Shaping a nanobody against a DUF905 protein

The surface covered by this nanobody is a patch of beta strands and neighbouring loops, where aromatic side chains lie among charged and polar ones. It belongs to a DUF905 domain-containing protein from Enterobacteriaceae.

Target sequence: MTAQKEKGKSLLPAGPFTRQQAEYVTAAYRNIFIEDDQGSHFRLALRDADGRILWRAWNFEPEAGTGLNAYIRDYGIQQGPLSLPRS

Starting nanobody: EVQLQASGGGFVQPGGSLRLSCAASGYGFSSYMIGWFRQAPGKEREFVSAIGSGSSRKTYYADSVKGRFTISRDNSKNTVYLQMNSLRAEDTATYYCAPLGSPRYYVGYDDDAYWGQGTQVTVSS

Computed backbone of the complex, before any changes:
Amino acid sequence: MTAQKEKGKSLLPAGPFTRQQAEYVTAAYRNIFIEDDQGSHFRLALRDADGRILWRAWNFEPEAGTGLNAYIRDYGIQQGPLSLPRS
Amino acid sequence: EVQLQASGGGFVQPGGSLRLSCAASGYGFSSYMIGWFRQAPGKEREFVSAIGSGSSRKTYYADSVKGRFTISRDNSKNTVYLQMNSLRAEDTATYYCAPLGSPRYYVGYDDDAYWGQGTQVTVSS
């Protein structure tokens, strides 16, 4: 299952997610990290500017993507290139 | 809201066994996936094992403990167990249990408060 790509939509499936899906999310948002990476098991964490975790979930949790997608929508900071011509 | 307390740690020689207990108080124990985590001095807390809620009770293990540790739960006693066999020096750590998927667990503001006191496991010859 590849990560869903699109503007501000769900990036993860509602339940468990894969490493490839997690890597897509961390590449798209600068405040989301893969942590406690033990190979087959790891978590995604969304952090604030002070480094505090705003939300986290393990890749195997039954509703992992549902909670993460909601917090990414509300608190994710996209990796945005500058628009050279003007928006 | 469920409160969890880990116990059962101790000193053991390499190759030995220990069984940890994670006892719940409060409300809602049977609804949560419960996880075991550990932290050695100077290292970040890492995942060890988890057991799901519901009838399926799926289990998950970190690669480093698979085959040596067994997680189980008894909802009638509001307790999760971690049977640790074939212990190694690398298993030395403070072990914590936590309810995964709980709204209070997800917010990181009081992250250390939700881990509780933990239980020390020391594996040394």
């Amino acid at each position: 299952m590849t990560a869903q790509k699109e503007k501000g939509k769900s990036l993860l499936p509602a339940g468990p997610f894969t490493r490839q899906q997690a890597e897509y999310v961390t590449a798209a948002y600068r405040n989301i990290f893969i942590e406690d990476d033990q190979g087959s098991h790891f978590r995604l964490a969304l952090r604030d500017a002070d480094g505090r975790i705003l939300w986290r979930a393990w890749n195997f949790e039954p509703e992992a993507g549902t909670g993460l997608n909601a917090y990414i929508r509300d608190y994710g900071i996209q990796q945005g290139p500058l628009s050279l011509p003007r928006s | 809201e469920v409160q969890l307390q880990a116990s059962g740690g101790g000193f053991v020689q390499p190759g030995g066994s220990l069984r940890l207990s994670c006892a719940a108080s409060g409300y809602g124990f049977s609804s949560y996936m419960i996880g075991w985590f550990r932290q050695a001095p100077g290292k970040e807390r890492e995942f060890v094992s988890a057991i799901g809620s519901g009838s399926s009770r799926k289990t998950y293990y970190a690669d480093s403990v698979k085959g040596r540790f067994t997680i189980s739960r008894d909802n009638s006693k509001n307790t999760v167990y971690l049977q640790m066999n074939s212990l190694r020096a690398e298993d030395t750590a403070t072990y914590y249990c936590a309810p995964l998927g709980s709204p209070r667990y997800y917010v990181g503001y009081d992250d250390d408060a939700y881990w509780g006191q933990g239980t020390q496991v020391t594996v040394s010859s």

Residues are numbered sequentially along each chain, without antibody numbering. Every structure and every effect of a substitution described here is computed rather than measured.

At the start, the binder's framework residues F37, F47, A50 and Y60, with M33 in CDR1 and L100 in CDR3, cover the target's H41, W58, F60 and P62. All substitutions are in the binder, and each design is made from and compared with the best so far, the incumbent.

Problem. What does Y106V, in CDR3, do to predicted binding?

Solution. It is predicted to be harmless but no help, so the incumbent stays. The tyrosine only grazes the target's W55, while valine rests against the target's R56. The binder's E46 also no longer sits near the target's like-charged D36, without evident benefit.

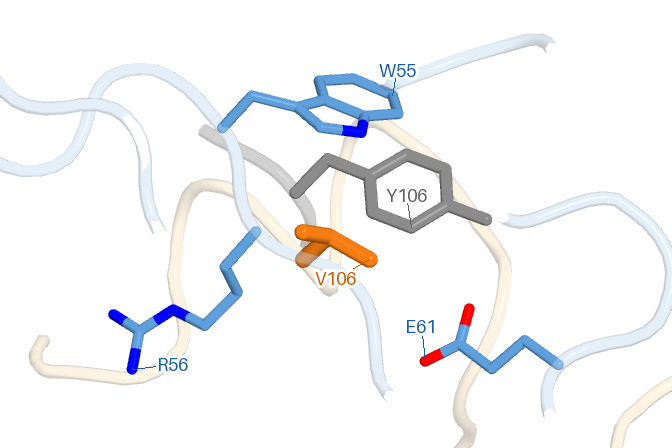
Y106V beside the target's W55, R56 and E61, with the old side chain gray, the new one orange and target residues blue. Each close-up shows one of several predicted models, with close polar atoms joined by dashes; the text goes by what most predictions agree on, which may be fewer bonds.

Problem. How does the CDR3 pair Y106H/G108L fare?

Solution. The calculation is indifferent, and the pair is not kept. Y106 brushes the target's W55, and G108 skims its I53, L54 and R56. The variant cannot be placed reliably, so the new contacts are unknown.

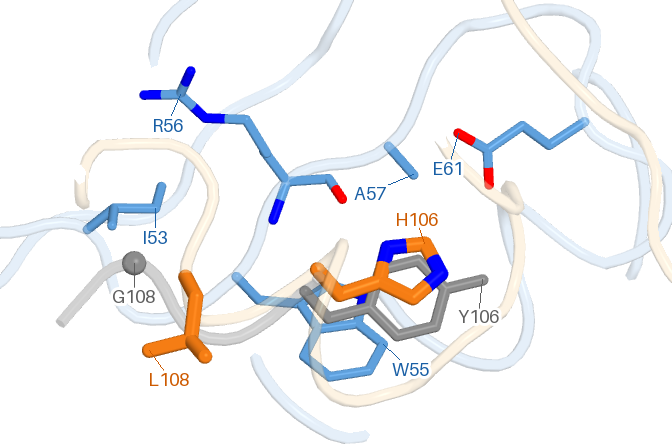
Y106H/G108L with the target's I53, W55, R56, A57 and E61.

Problem. D111E lengthens an acidic CDR3 side chain by one carbon. Does it matter?

Solution. Predicted binding is about the same, and the incumbent stands. D111 has no consistent partner on the target, so keeping its charge plausibly changes little, although the variant's pose is uncertain.

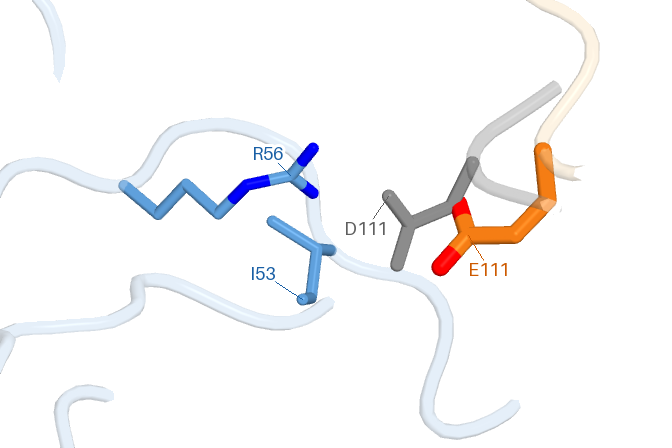
D111E laid onto the earlier pose, near the target's I53 and R56.

Problem. What follows from A50M, in CDR2?

Solution. This design is a poorer predicted binder and is dropped. The alanine's methyl group lies against the target's F60. Methionine may be too long for that space, but there is no dependable pose to confirm it.

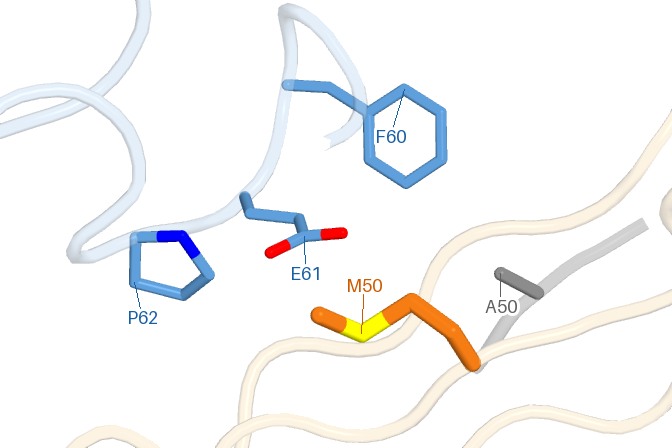
A50M with the target's F60, E61 and P62.

Problem. What is the effect of V107M, in CDR3?

Solution. It is predicted to boost binding greatly, and the design becomes the incumbent. Valine hardly reaches the target's L54 and Y71, whereas methionine settles against its W55. A long, flexible, sulfur-containing side chain suits an indole ring and may anchor the loop. The framework also gains: the binder's F47 and A62 now touch the target's Q38, and its D63 makes a backbone hydrogen bond with that residue.

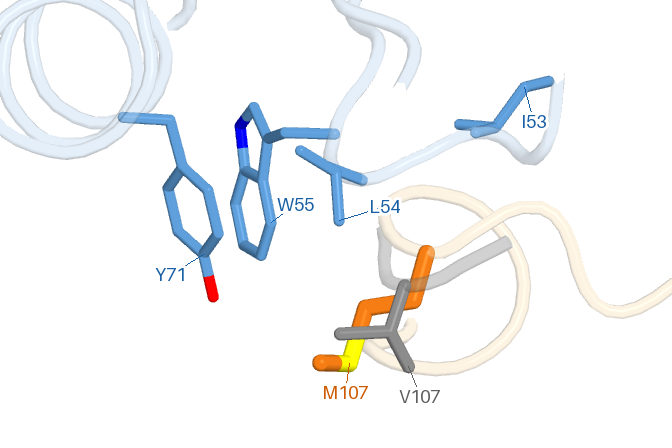
V107M with the target's I53, L54, W55 and Y71.

Problem. How does the calculation treat P103G, in CDR3?

Solution. It is strongly disfavored, and proline stays. P103 has no lasting target contact and the variant has no reliable pose, so contacts do not explain the loss. Replacing a rigid residue with the most flexible one may loosen the loop's shape.

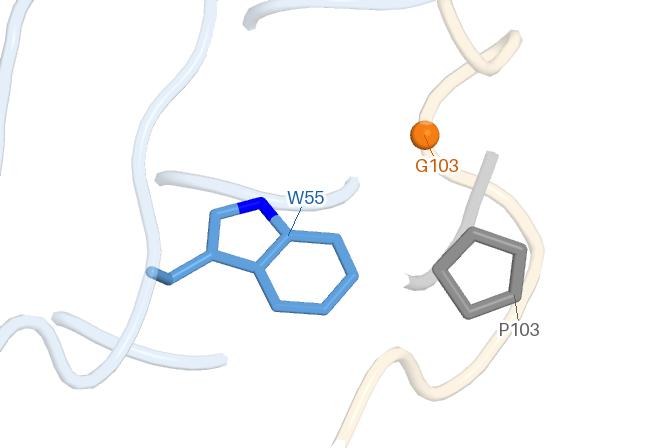
P103G laid onto the earlier pose, with the target's W55.

Problem. Y106F removes a hydroxyl group. What happens?

Solution. The substitution is predicted to be very harmful and is discarded. In this incumbent, Y106 lies against the target's W55, pairs backbone to backbone with R56 and hydrogen bonds to E61. Phenylalanine keeps the W55 and R56 contacts but has no donor for the E61 carboxylate, which suggests that this bond matters. The binder's D63 also loses its hold on the target's Q38 and G39.

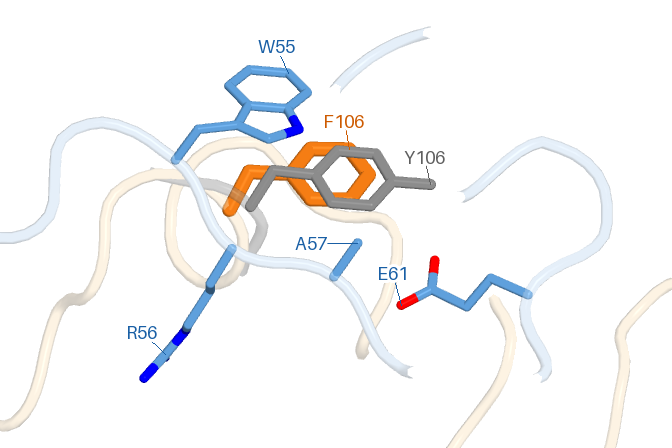
Y106F with the target's W55, R56, A57 and E61.

Problem. What does G108M do in CDR3?

Solution. It yields a much poorer predicted binder, so glycine remains. G108 passes lightly by the target's I53 and R56, and the variant's position is unresolved. Leucine here, with Y106H, made no difference in the starting design, so any need for glycine may arise only once the loop is more closely engaged.

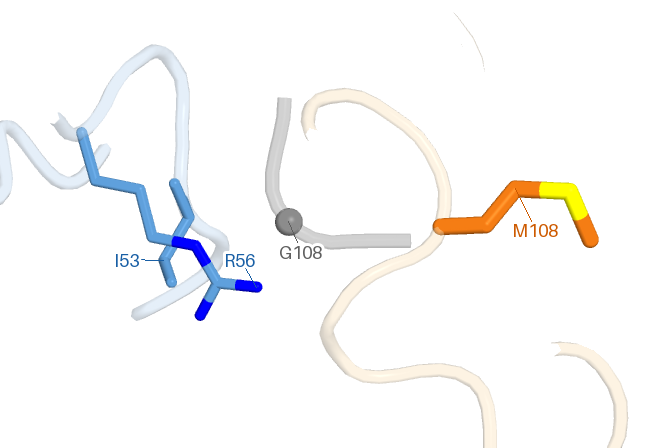
G108M laid onto the earlier pose, with the target's I53 and R56.

Problem. And G101L, earlier in the same loop?

Solution. Predicted binding diminishes sharply, and the incumbent holds. Glycine scarcely meets the target's E61. Leucine presses against it, a poor match of hydrocarbon and charge, while the binder's F47 and D63 lose contacts with the target's Q38. A side chain here may disturb how the whole nanobody sits.

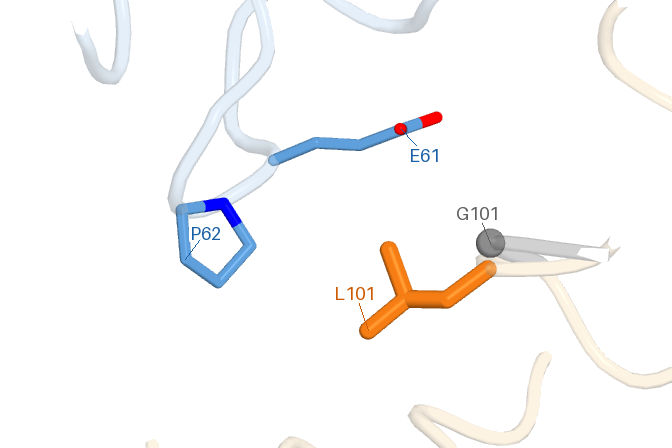
G101L with the target's E61 and P62.

Problem. What comes of M33Y, in CDR1?

Solution. The calculation disfavors it, and it is set aside. Methionine contacts the target's F60, and tyrosine reaches both F60 and P62. Elsewhere, the binder's Y109 gains a backbone hydrogen bond to the target's R56, while its Y105 loses a hydrogen bond to R43. This mixed exchange does not clearly explain the result.

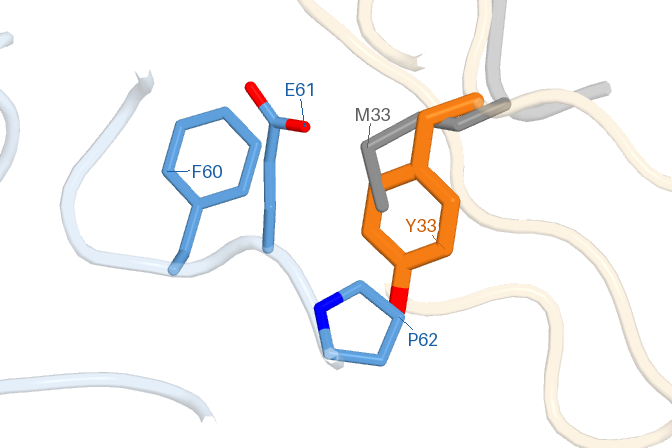
M33Y with the target's F60, E61 and P62.

Problem. How does Y105L, in CDR3, compare with the incumbent?

Solution. It is predicted to be harmful and is not adopted. Tyrosine hydrogen bonds to the target's R43 and W58, leans on R56 and W58, and makes a backbone hydrogen bond to R56. Leucine keeps only that backbone bond, so its nonpolar bulk seems to earn nothing. Added contacts from the binder's M33 and Y106 to the target's P62 and E61, respectively, do not compensate.

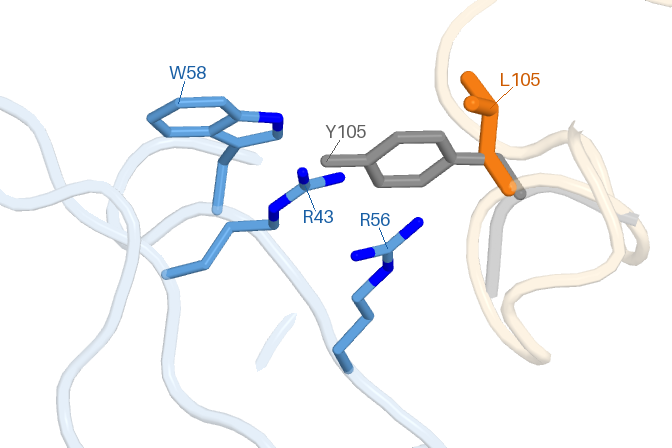
Y105L with the target's R43, R56 and W58.

Problem. What is the outcome of G108Y/D110Y, both in CDR3?

Solution. The pair is heavily disfavored and goes no further. D110 forms a salt bridge with the target's R56, which tyrosine cannot reproduce, and G108 lies just beside I53 and R56. Lost charge, added bulk or both could be responsible, since the substitutions come together and give no trustworthy pose.

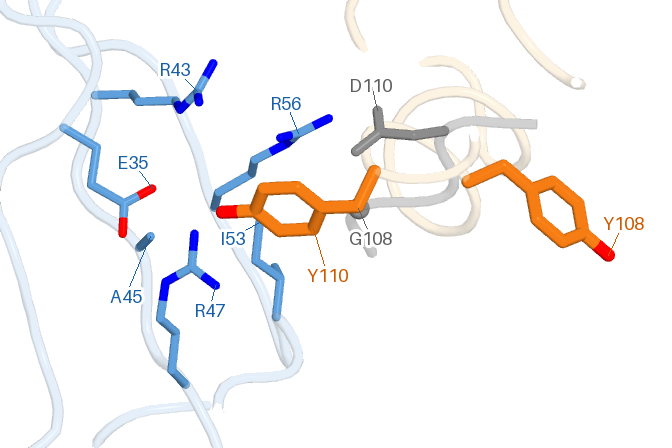
G108Y/D110Y laid onto the earlier pose, with the target's E35, R43, A45, R47, I53 and R56.

Problem. What does the calculation make of Y105S?

Solution. This is a better predicted binder, and it takes over as incumbent. Like leucine, serine gives up the tyrosine's side-chain contacts and keeps the backbone bond to the target's R56. Being small and polar, it may let the loop settle where leucine cannot. The binder's G101 gains a backbone hydrogen bond to the target's E61, and M33 reaches P62. The binder's F47 trades a backbone bond with the target's D36 for one with Q38, though it stops packing against Q38, and the binder's Y60 leaves H41.

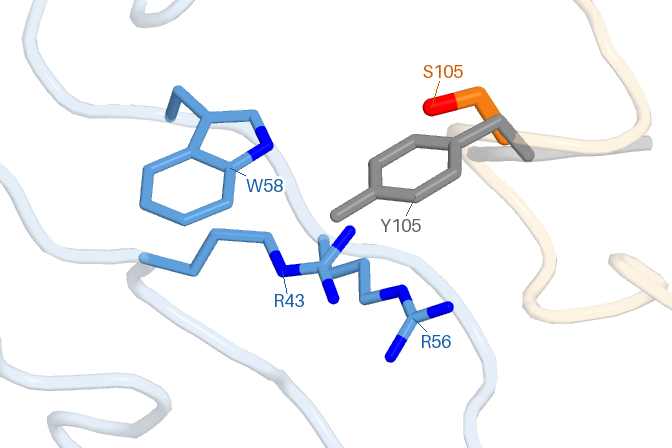
Y105S with the target's R43, R56 and W58.

Problem. What happens with S105Y/M107P?

Solution. The pair is predicted to diminish binding greatly and is rejected. The pose shifts: the restored tyrosine merely brushes the target's W55 and Y71, without serine's backbone bond to R56, and proline loses methionine's grip on W55. The binder's Y106 also loses its W55 contact and backbone pairing with R56. Proline is the likelier cause, as it restricts the backbone and tyrosine sat well here earlier, but it is not tested alone.

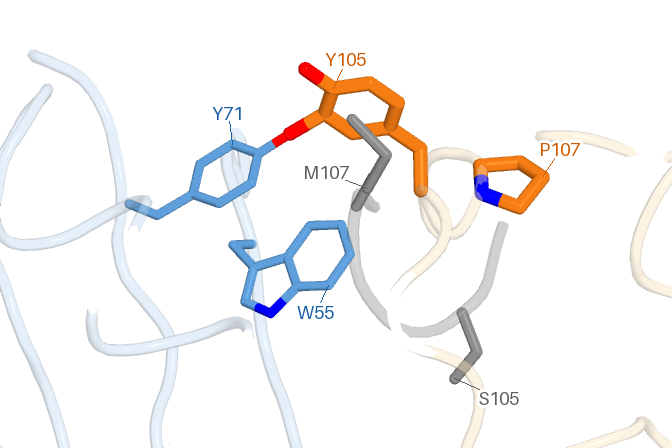
S105Y/M107P with the target's W55 and Y71, the old binder laid onto the new pose.

Problem. How does Y106I fare?

Solution. It makes a far poorer predicted binder, leaving the incumbent in place. Tyrosine touches the target's W55 and A57, pairs with the R56 backbone and hydrogen bonds to E61. The variant's pose is uncertain, but isoleucine, like phenylalanine, cannot donate to E61. Valine was presumably harmless in the starting design because that bond had not yet formed.

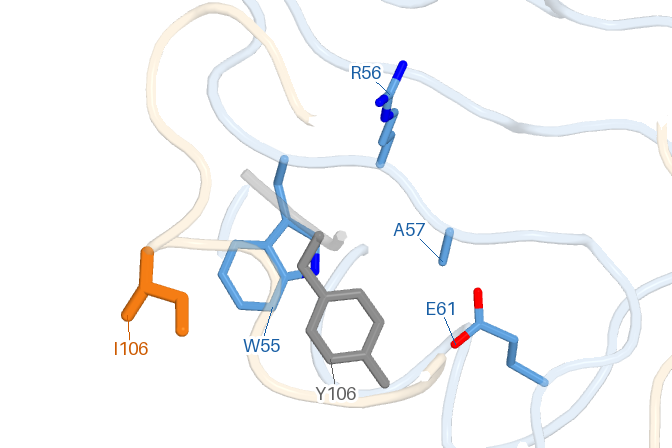
Y106I laid onto the earlier pose, with the target's W55, R56, A57 and E61.

Problem. What results from L100F/Y106S, both in CDR3?

Solution. The combination is predicted to be harmful and is not retained. Phenylalanine keeps leucine's contacts with the target's W58 and F60 and adds E61. Serine still touches W55 but loses the R56 backbone pairing and the E61 bond, perhaps because it is too short. The binder's D110 gains a salt bridge to the target's R43, while its F47 leaves W58. Neither substitution can be blamed alone.

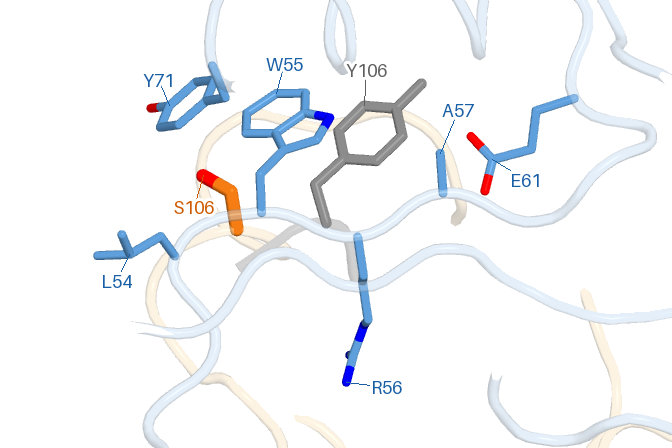
Y106S with the target's L54, W55, R56, A57, E61 and Y71.

Problem. What is the effect of S105D/G108N?

Solution. The calculation strongly disfavors it, and the incumbent remains. S105 bonds through its backbone to the target's R56, and G108 skirts I53 and R56. Aspartate might seem suited to the nearby arginines, but no credible pose emerges, and its effect cannot be separated from the loss of glycine.

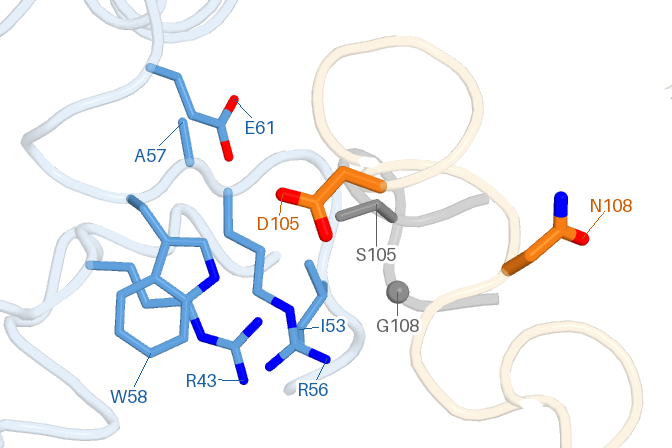
S105D/G108N with the target's R43, I53, R56, A57, W58 and E61.

Problem. What results from L100I/Y106N?

Solution. The pair is predicted to be helpful and becomes the incumbent. Isoleucine stays against the target's W58 and exchanges F60 for E61. Asparagine preserves the W55 contact, the R56 backbone pairing and the E61 hydrogen bond. It also rests against R56 and adds a hydrogen bond to that residue's backbone, although the binder's G101 loses its bond to E61. An amide can both donate and accept, which plausibly suits this site, but the gain belongs to the pair.

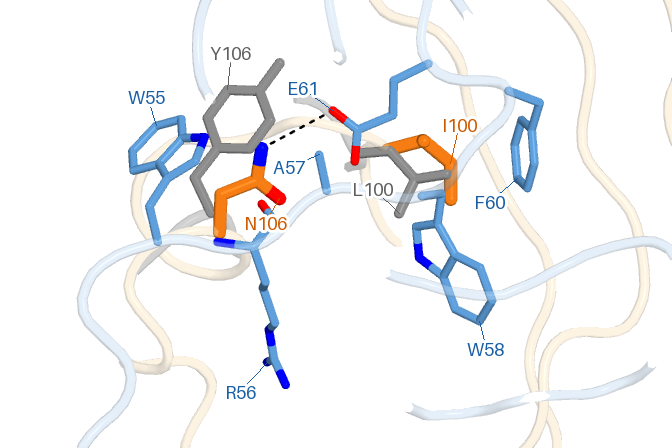
L100I/Y106N with the target's W55, R56, A57, W58, F60 and E61.

Problem. What does G101S do?

Solution. It is predicted to be very harmful, so glycine is kept. Both residues only graze the target's E61, yet the pose moves, and the binder's S105 and N106 lose their hydrogen bonds to R56. Since leucine is also disfavored, the loop probably needs glycine's small size or backbone freedom here.

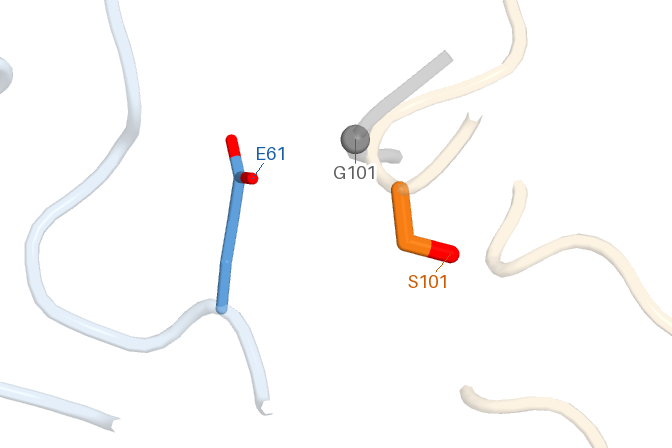
G101S beside the target's E61.

The best design overall carries L100I/Y105S/Y106N/M107 in place of the original CDR3 residues, with the methionine coming from V107M. It is a far better predicted binder than the start, and its interface is modelled with confidence.

Final nanobody: EVQLQASGGGFVQPGGSLRLSCAASGYGFSSYMIGWFRQAPGKEREFVSAIGSGSSRKTYYADSVKGRFTISRDNSKNTVYLQMNSLRAEDTATYYCAPIGSPRSNMGYDDDAYWGQGTQVTVSS

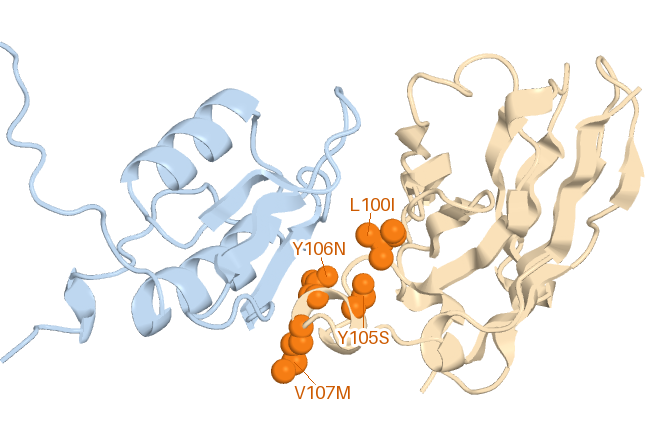
The final complex, with the target pale blue, the binder pale orange and side chains that differ from the start as orange spheres.

The predictions favor a binder whose CDR3 runs along the target's W55 and R56. That means methionine at binder position 107 against W55, a side chain at 106 able to hydrogen bond to E61, and small, polar serine at 105, with the backbones of 105 and 106 bonded to R56. Asparagine at 106 does best, in company with isoleucine at 100 against the target's W58. The acidic D110 of the binder pairs with R56.

The target's aromatic patch of H41, W58 and F60 is covered by the binder's M33, F37, F47, A50 and Y60, where enlarging M33 or A50 is disfavored. With the loop engaged, the predictions also advise against replacing the binder's G101, P103 or G108, or putting a purely nonpolar side chain at 105 or 106. Keeping the loop's shape and its hydrogen bonds appears to count for more than adding bulk.